Designing a minibinder for a bacterial GIY-YIG nuclease superfamily protein

How do you hold on to a surface that is both greasy and positively charged? On this site, a helix rich in arginine lies beside a patch of nonpolar and aromatic side chains. A binder has to cover the patch while making up for the water it takes from the charged groups nearby.

Our target is a bacterial protein of the GIY-YIG nuclease superfamily, or possibly one domain of it: MKFVVYLLISENNKRTYIGSSDDIVRRIREHRRREVKSTKGFGNFKYHILEHTNNLTEAREREKYWKTTTGRRKLRKFFNKIVK

We start from this 94-residue minibinder: SEEEREEEIEIKKFLIRSLLKWIIEEDKKGSTEKFEKRALEWLKYREKEALKAIKKHPELKEFYIKKFEKAAKKVKNPKIKKMLEEIIKELKKQ

Predicted complex (target, then binder):
Amino acid sequence: MKFVVYLLISENNKRTYIGSSDDIVRRIREHRRREVKSTKGFGNFKYHILEHTNNLTEAREREKYWKTTTGRRKLRKFFNKIVK
Amino acid sequence: SEEEREEEIEIKKFLIRSLLKWIIEEDKKGSTEKFEKRALEWLKYREKEALKAIKKHPELKEFYIKKFEKAAKKVKNPKIKKMLEEIIKELKKQ
């Protein structure tokens, strides 16, 4: 099953969320409707597609990578307005 | 809602742009057998989604054709280029 690894950045650039989904249209809609606990407090946000992965196992591994110190540093370079 | 519809369309555009960018960039580095197989699988998957999306949002037809045509001109790997050309032909039938 195909999964997309994605990044949400709150409009004020102070909060980020990394997730994965096999139906990113539905998942973004869930975030927008404040149905996702981790992002209910984000308010408005922008989304970005980080990676295309072939299965859930790979998607979880790539989420873990982006959550490491190295991964977060790369995100800050690419999205240089992120506060943290 | 109309806002949700517009966002759905933009997400579908992002999905195609990001995949084709990845394929073009990896193809420039030299095509490995692993990359080739993965690219073909993703293209087939995204083709199926594009066909469904055009039925729901007919305005996406020209967007998809333009993006796949641009990618087909840039990709050197013959199997990937052939797949892209086949996708374009199928999209034009819609």

Every structure and outcome here is a computed prediction, and nothing has been measured in an assay.

On the binder's first helix, E4, E7 and E8 form salt bridges with the target's R33, R32 and R29, respectively. The binder's I11, F14 and L15 cover the target's I24, V25, I28, Y47 and I49, while its S18 and L19 meet the target's H52. From the second helix, the binder's R38, W42 and Y45 reach the target's K2, H52 to N54, and E58. Each round makes a pair of mutations in the working design, meaning the best binder so far.

In round one, when K12→D and W42→F are introduced, predicted binding is greatly weakened. The binder's K12 only grazes the target's V25, but W42 lies against the target's K2, H52 and T53 and hydrogen-bonds to N54. Phenylalanine is smaller and lacks the indole NH, which may matter, though the variant has no reliable bound position to inspect.

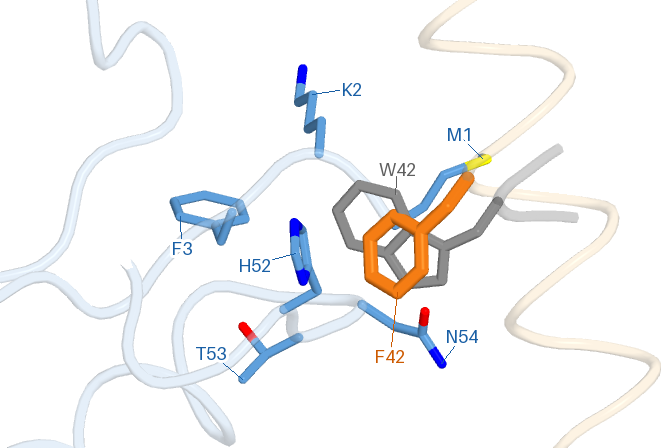
W42→F beside the target's K2, H52, T53 and N54, with the old side chain gray, the new one orange and target residues blue. Throughout, dashed lines are the polar contacts of just the one model drawn; the discussion ignores those that don't recur across predictions.

Round two tries R38→K with W42→K, and the expectation is far weaker binding. The binder's R38 hydrogen-bonds to the backbone of the target's H52 and pairs with E58, jobs a lysine could do. At 42, however, lysine trades a broad ring for a positive charge near the target's K2. I suspect that change, although the model cannot place this variant with confidence.

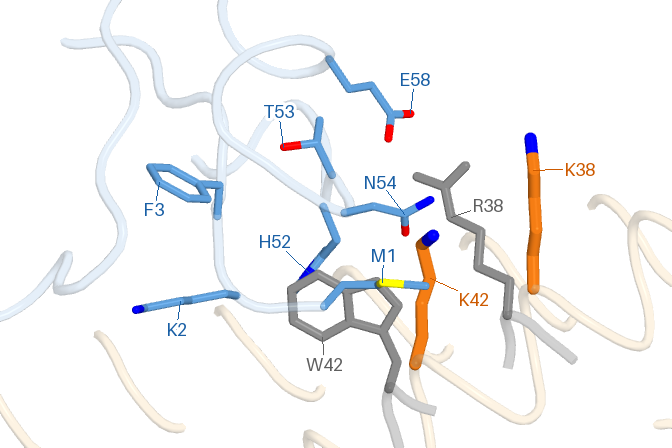
W42→K and R38→K with the target's K2, H52, T53, N54 and E58.

Once L15→E and R38→K are made in round three, the binder is predicted to grip far more tightly. K38 keeps arginine's links to the target's H52 backbone and E58. E15 still touches the target's I24 but leaves I49, and the binder's E7 picks up a salt bridge to the target's R29. Extra negative charge may suit this basic surface, but the contacts do not fully explain so large a gain, and neither mutation can claim it alone. Both pass into the working design.

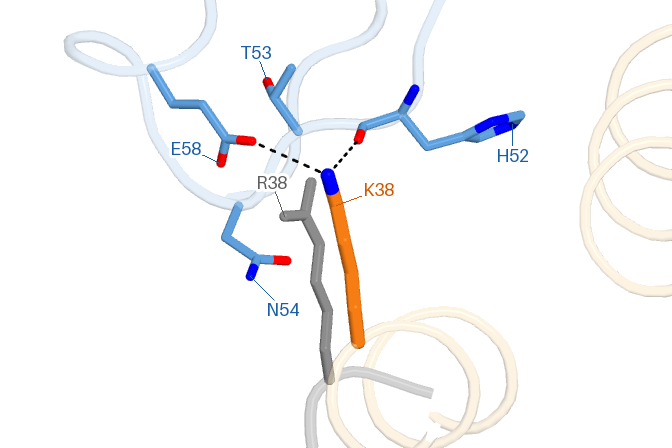
R38→K with the target's H52, T53, N54 and E58.

In round four, the computed effect of E8→L and K12→Y is detrimental. Both new side chains rest on the target's V25, but leucine cannot keep E8's salt bridge to the target's R29, and the binder's E7 loses that arginine too. Nonpolar contact seems a poor exchange for charge pairing here.

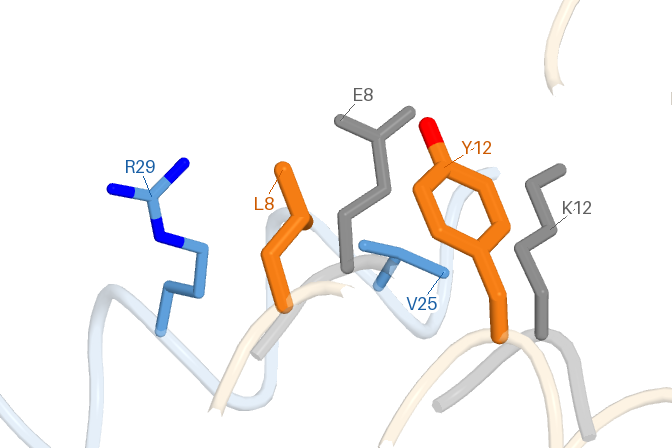
E8→L and K12→Y with the target's V25 and R29.

As for F14→A with K38→L, in round five, the modelled binder holds more loosely. F14 covers the target's Y47, H48 and I49, whereas alanine hardly reaches them. Leucine gives up K38's bonds to the target's H52 backbone and E58 and merely brushes N54. Either loss could be responsible.

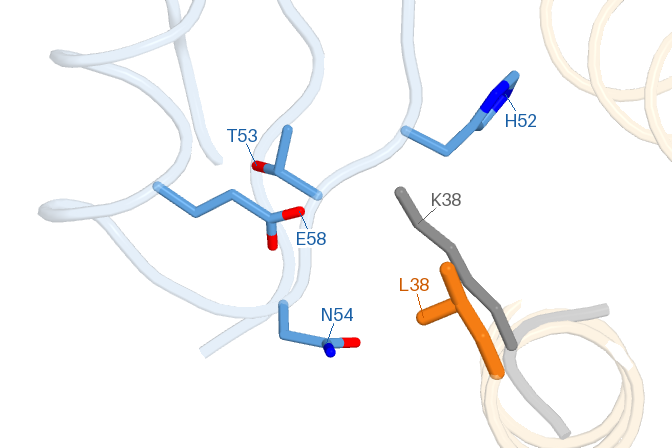
K38→L with the target's H52, T53, N54 and E58.

When round six brings in L19→H and E41→Y, predicted binding falls sharply. The binder's L19 leans on the target's H52, while E41 only skims the target's K2 and N54. A polar ring may fit less well than leucine, or the lost acid may matter. With no dependable model of the complex, we cannot tell.

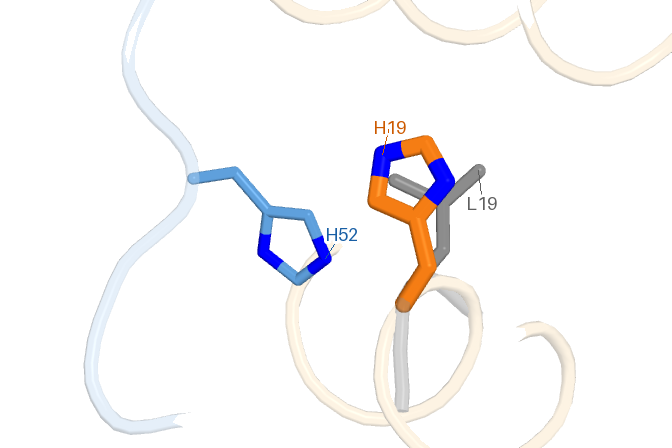
L19→H by the target's H52, with the variant laid onto the earlier design's pose.

Round seven pairs E7→R with E15→I, which I expect from the calculation to weaken binding greatly. E7 bridges the target's R29 and R32, so arginine would bring like charges together. Isoleucine could in principle keep E15's contact with the target's I24, but it removes another acid. No convincing complex emerges.

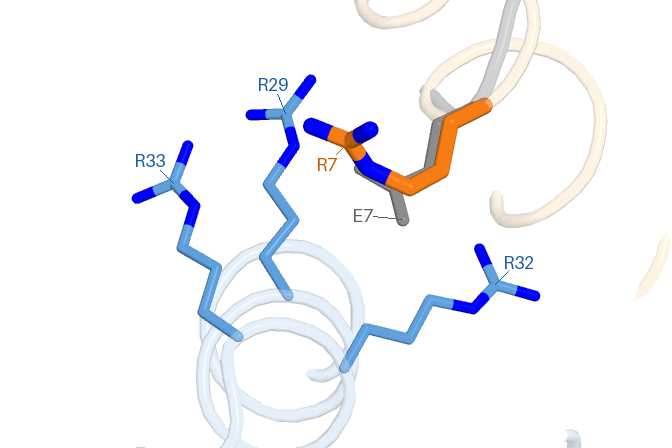
E7→R near the target's R29, R32 and R33, with the variant overlaid on the earlier pose.

With E7→S and L19→Q in round eight, the predicted grip is much looser. Serine is too short and too neutral to replace E7 against the target's R29 and R32, and glutamine offers the target's H52 a more polar neighbor than leucine. These are inferences, since the binder's placement is uncertain.

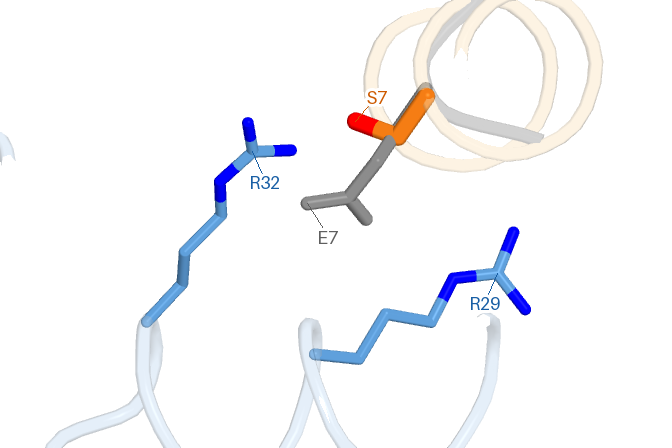
E7→S near the target's R29 and R32, with the variant overlaid on the earlier pose.

The modelled effect of E4→M and I11→V, in round nine, is strongly detrimental. Methionine cannot form E4's salt bridge with the target's R33. I11 sits among the target's I24, V25 and I28, where valine, one carbon smaller, might leave a gap. The model yields no trustworthy arrangement to check this against.

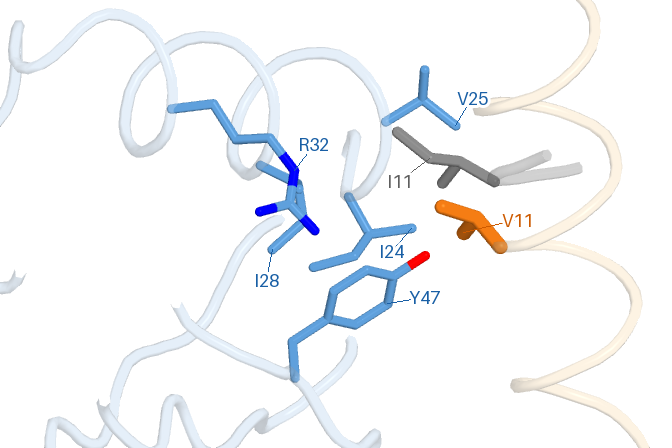
I11→V among the target's I24, V25, I28, R32 and Y47.

For E4→K with F14→Y, round ten predicts far looser binding. Lysine puts a positive charge where E4 pairs with the target's R33. Tyrosine adds a hydroxyl to the ring that lies on the target's Y47, H48 and I49. Repulsion is the simpler explanation, but the binder is not reliably placed and tyrosine may contribute.

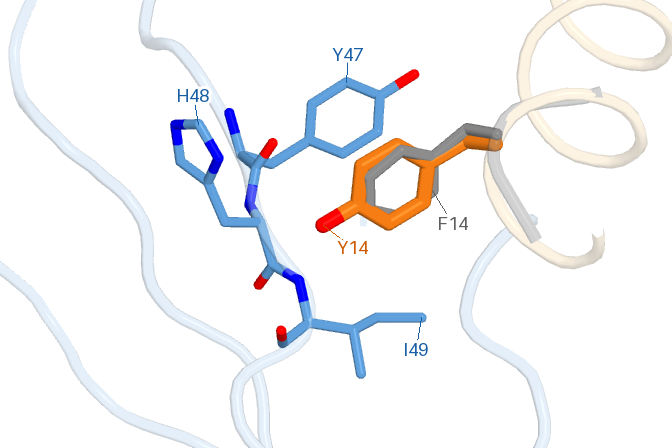
F14→Y beside the target's Y47, H48 and I49, with the variant overlaid on the earlier pose.

When E8→D and Y45→H enter in round eleven, computed binding is much weakened. Aspartate keeps the charge but may lack E8's reach across the target's V25 to R29. Histidine offers the target's K2 a smaller ring than Y45 does. Modest as both changes look, the model settles on no clear complex.

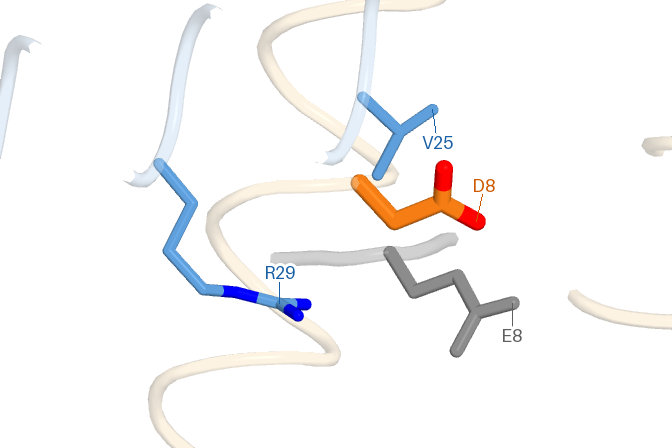
E8→D with the target's V25 and R29.

Round twelve makes E7→Q and S18→N, and the forecast is a large loss of binding. Glutamine has E7's shape without the charge that pairs with the target's R29 and R32. Asparagine may crowd the target's I49, which S18 touches. The new contacts cannot be trusted, but every replacement of E7 so far has accompanied a large predicted loss.

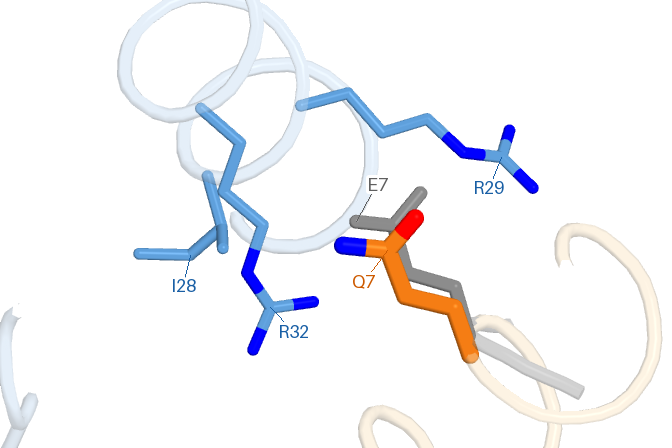
E7→Q near the target's I28, R29 and R32, with the variant overlaid on the earlier pose.

Once W42→L and R46→Y are in place, in round thirteen, the binder is expected to hold far less tightly. In the working design, W42 spans the target's K2, F3, V4, H52 and T53, while R46 just grazes V4. Leucine probably cannot cover that breadth, any more than phenylalanine or lysine could, though again there is no secure bound structure.

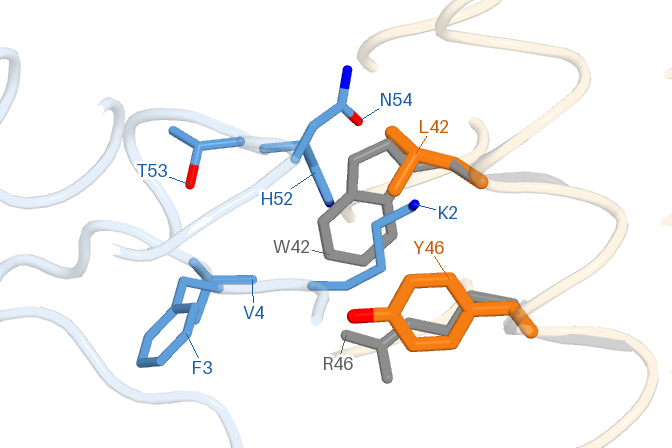
W42→L and R46→Y near the target's K2, F3, V4, H52, T53 and N54, with the variant overlaid on the earlier pose.

In round fourteen, the predicted effect of E15→Y and E41→R is highly unfavorable. A bulky ring replaces the glutamate on the target's I24, and a positive charge appears near the target's K2. Crowding and the loss of both acids are plausible causes, which the uncertain model cannot separate.

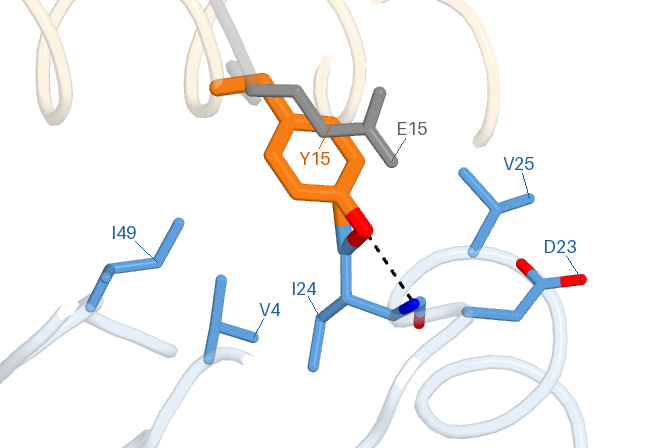
E15→Y with the target's V4, D23, I24, V25 and I49.

Turning to F14→D with R46→Q, round fifteen predicts tighter binding. Aspartate gives up phenylalanine's contact with the target's H48 and I49, but stays against Y47 and hydrogen-bonds to it. Q46 makes no lasting contact. The binder's I11 regains the target's Y47 and S18 bonds to the target's H52, while E7 lets go of R29, so that extra bridge appears dispensable. The new hydrogen bonds may help, as may the more negative charge that both mutations bring. We carry both forward.

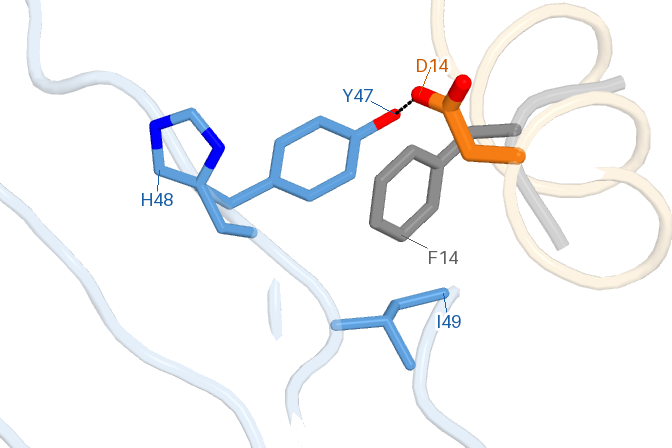
F14→D with the target's Y47, H48 and I49.

When round sixteen introduces K12→R and E49→K, predicted binding is essentially unchanged. Arginine rests on the target's V25 just as lysine does, and the binder's position 49 has no steady contact either way. The binder's W42 gains a hydrogen bond to the target's T53 backbone, without evident benefit. Added positive charge seems tolerable at this spot off the interface, and the working design stays as it is.

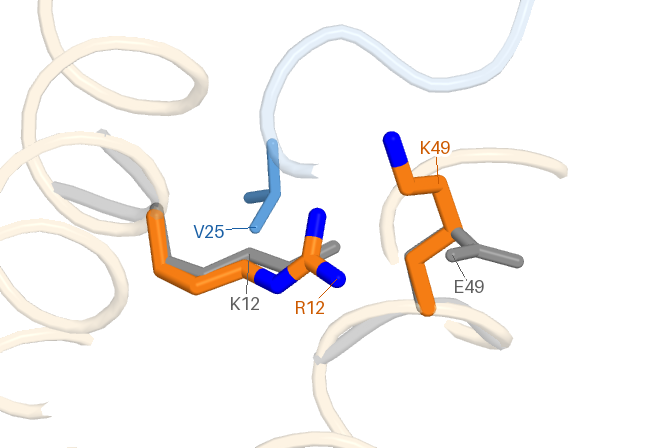
K12→R and E49→K, with the target's V25 drawn.

Round seventeen combines E4→R with E8→S, and I expect from the model a much weaker interaction. Where E4 pairs with the target's R33, arginine now puts a like charge close by. Serine barely reaches the target's V25 and R29, so E8's salt bridge is gone as well. Together these changes plausibly account for the loss.

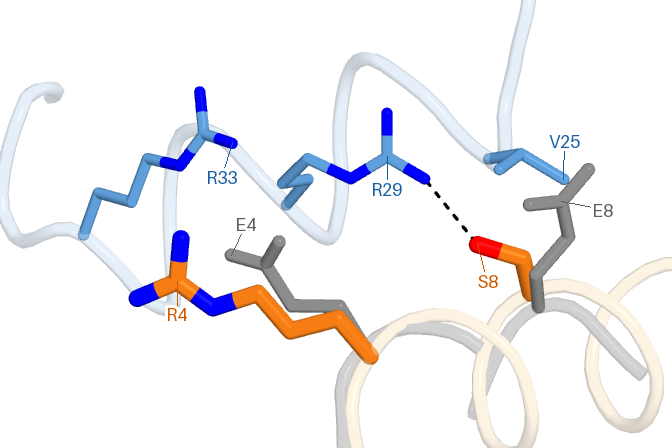
E4→R and E8→S with the target's V25, R29 and R33.

The best design overall comes from round fifteen and carries F14→D, L15→E, R38→K and R46→Q. It is predicted to bind far better than the start, with a confidently modelled interface.

Here is its sequence: SEEEREEEIEIKKDEIRSLLKWIIEEDKKGSTEKFEKKALEWLKYQEKEALKAIKKHPELKEFYIKKFEKAAKKVKNPKIKKMLEEIIKELKKQ

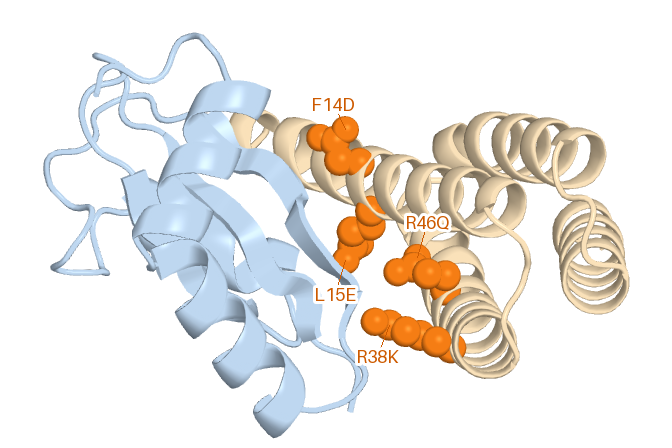
The whole final complex, with the target pale blue, the binder pale orange and side chains that differ from the start as orange spheres.

So what does this target want? Remembering that every mutation came with a partner, the predictions favor glutamates at binder positions 4, 7 and 8, facing the target's R33, R32 and R29. They favor isoleucine at 11 against the target's V25, I28 and Y47. Beside it, acids can replace nonpolar residues, with aspartate at 14 bonding to the target's Y47 and glutamate at 15 lying along I24 and I49. Serine at 18 and leucine at 19 suit the target's H52.

On the binder's second helix, the predictions favor a long positive side chain at 38 for the target's E58 and H52 backbone, tryptophan at 42 across K2, F3 and H52 to N54, and tyrosine at 45 against K2. Binder position 12 accepts lysine or arginine, and 46 and 49 need not touch the target. What they argue against is neutralizing, shortening or reversing the acids that face the arginines, removing the charge at 38, and putting anything smaller in place of that tryptophan.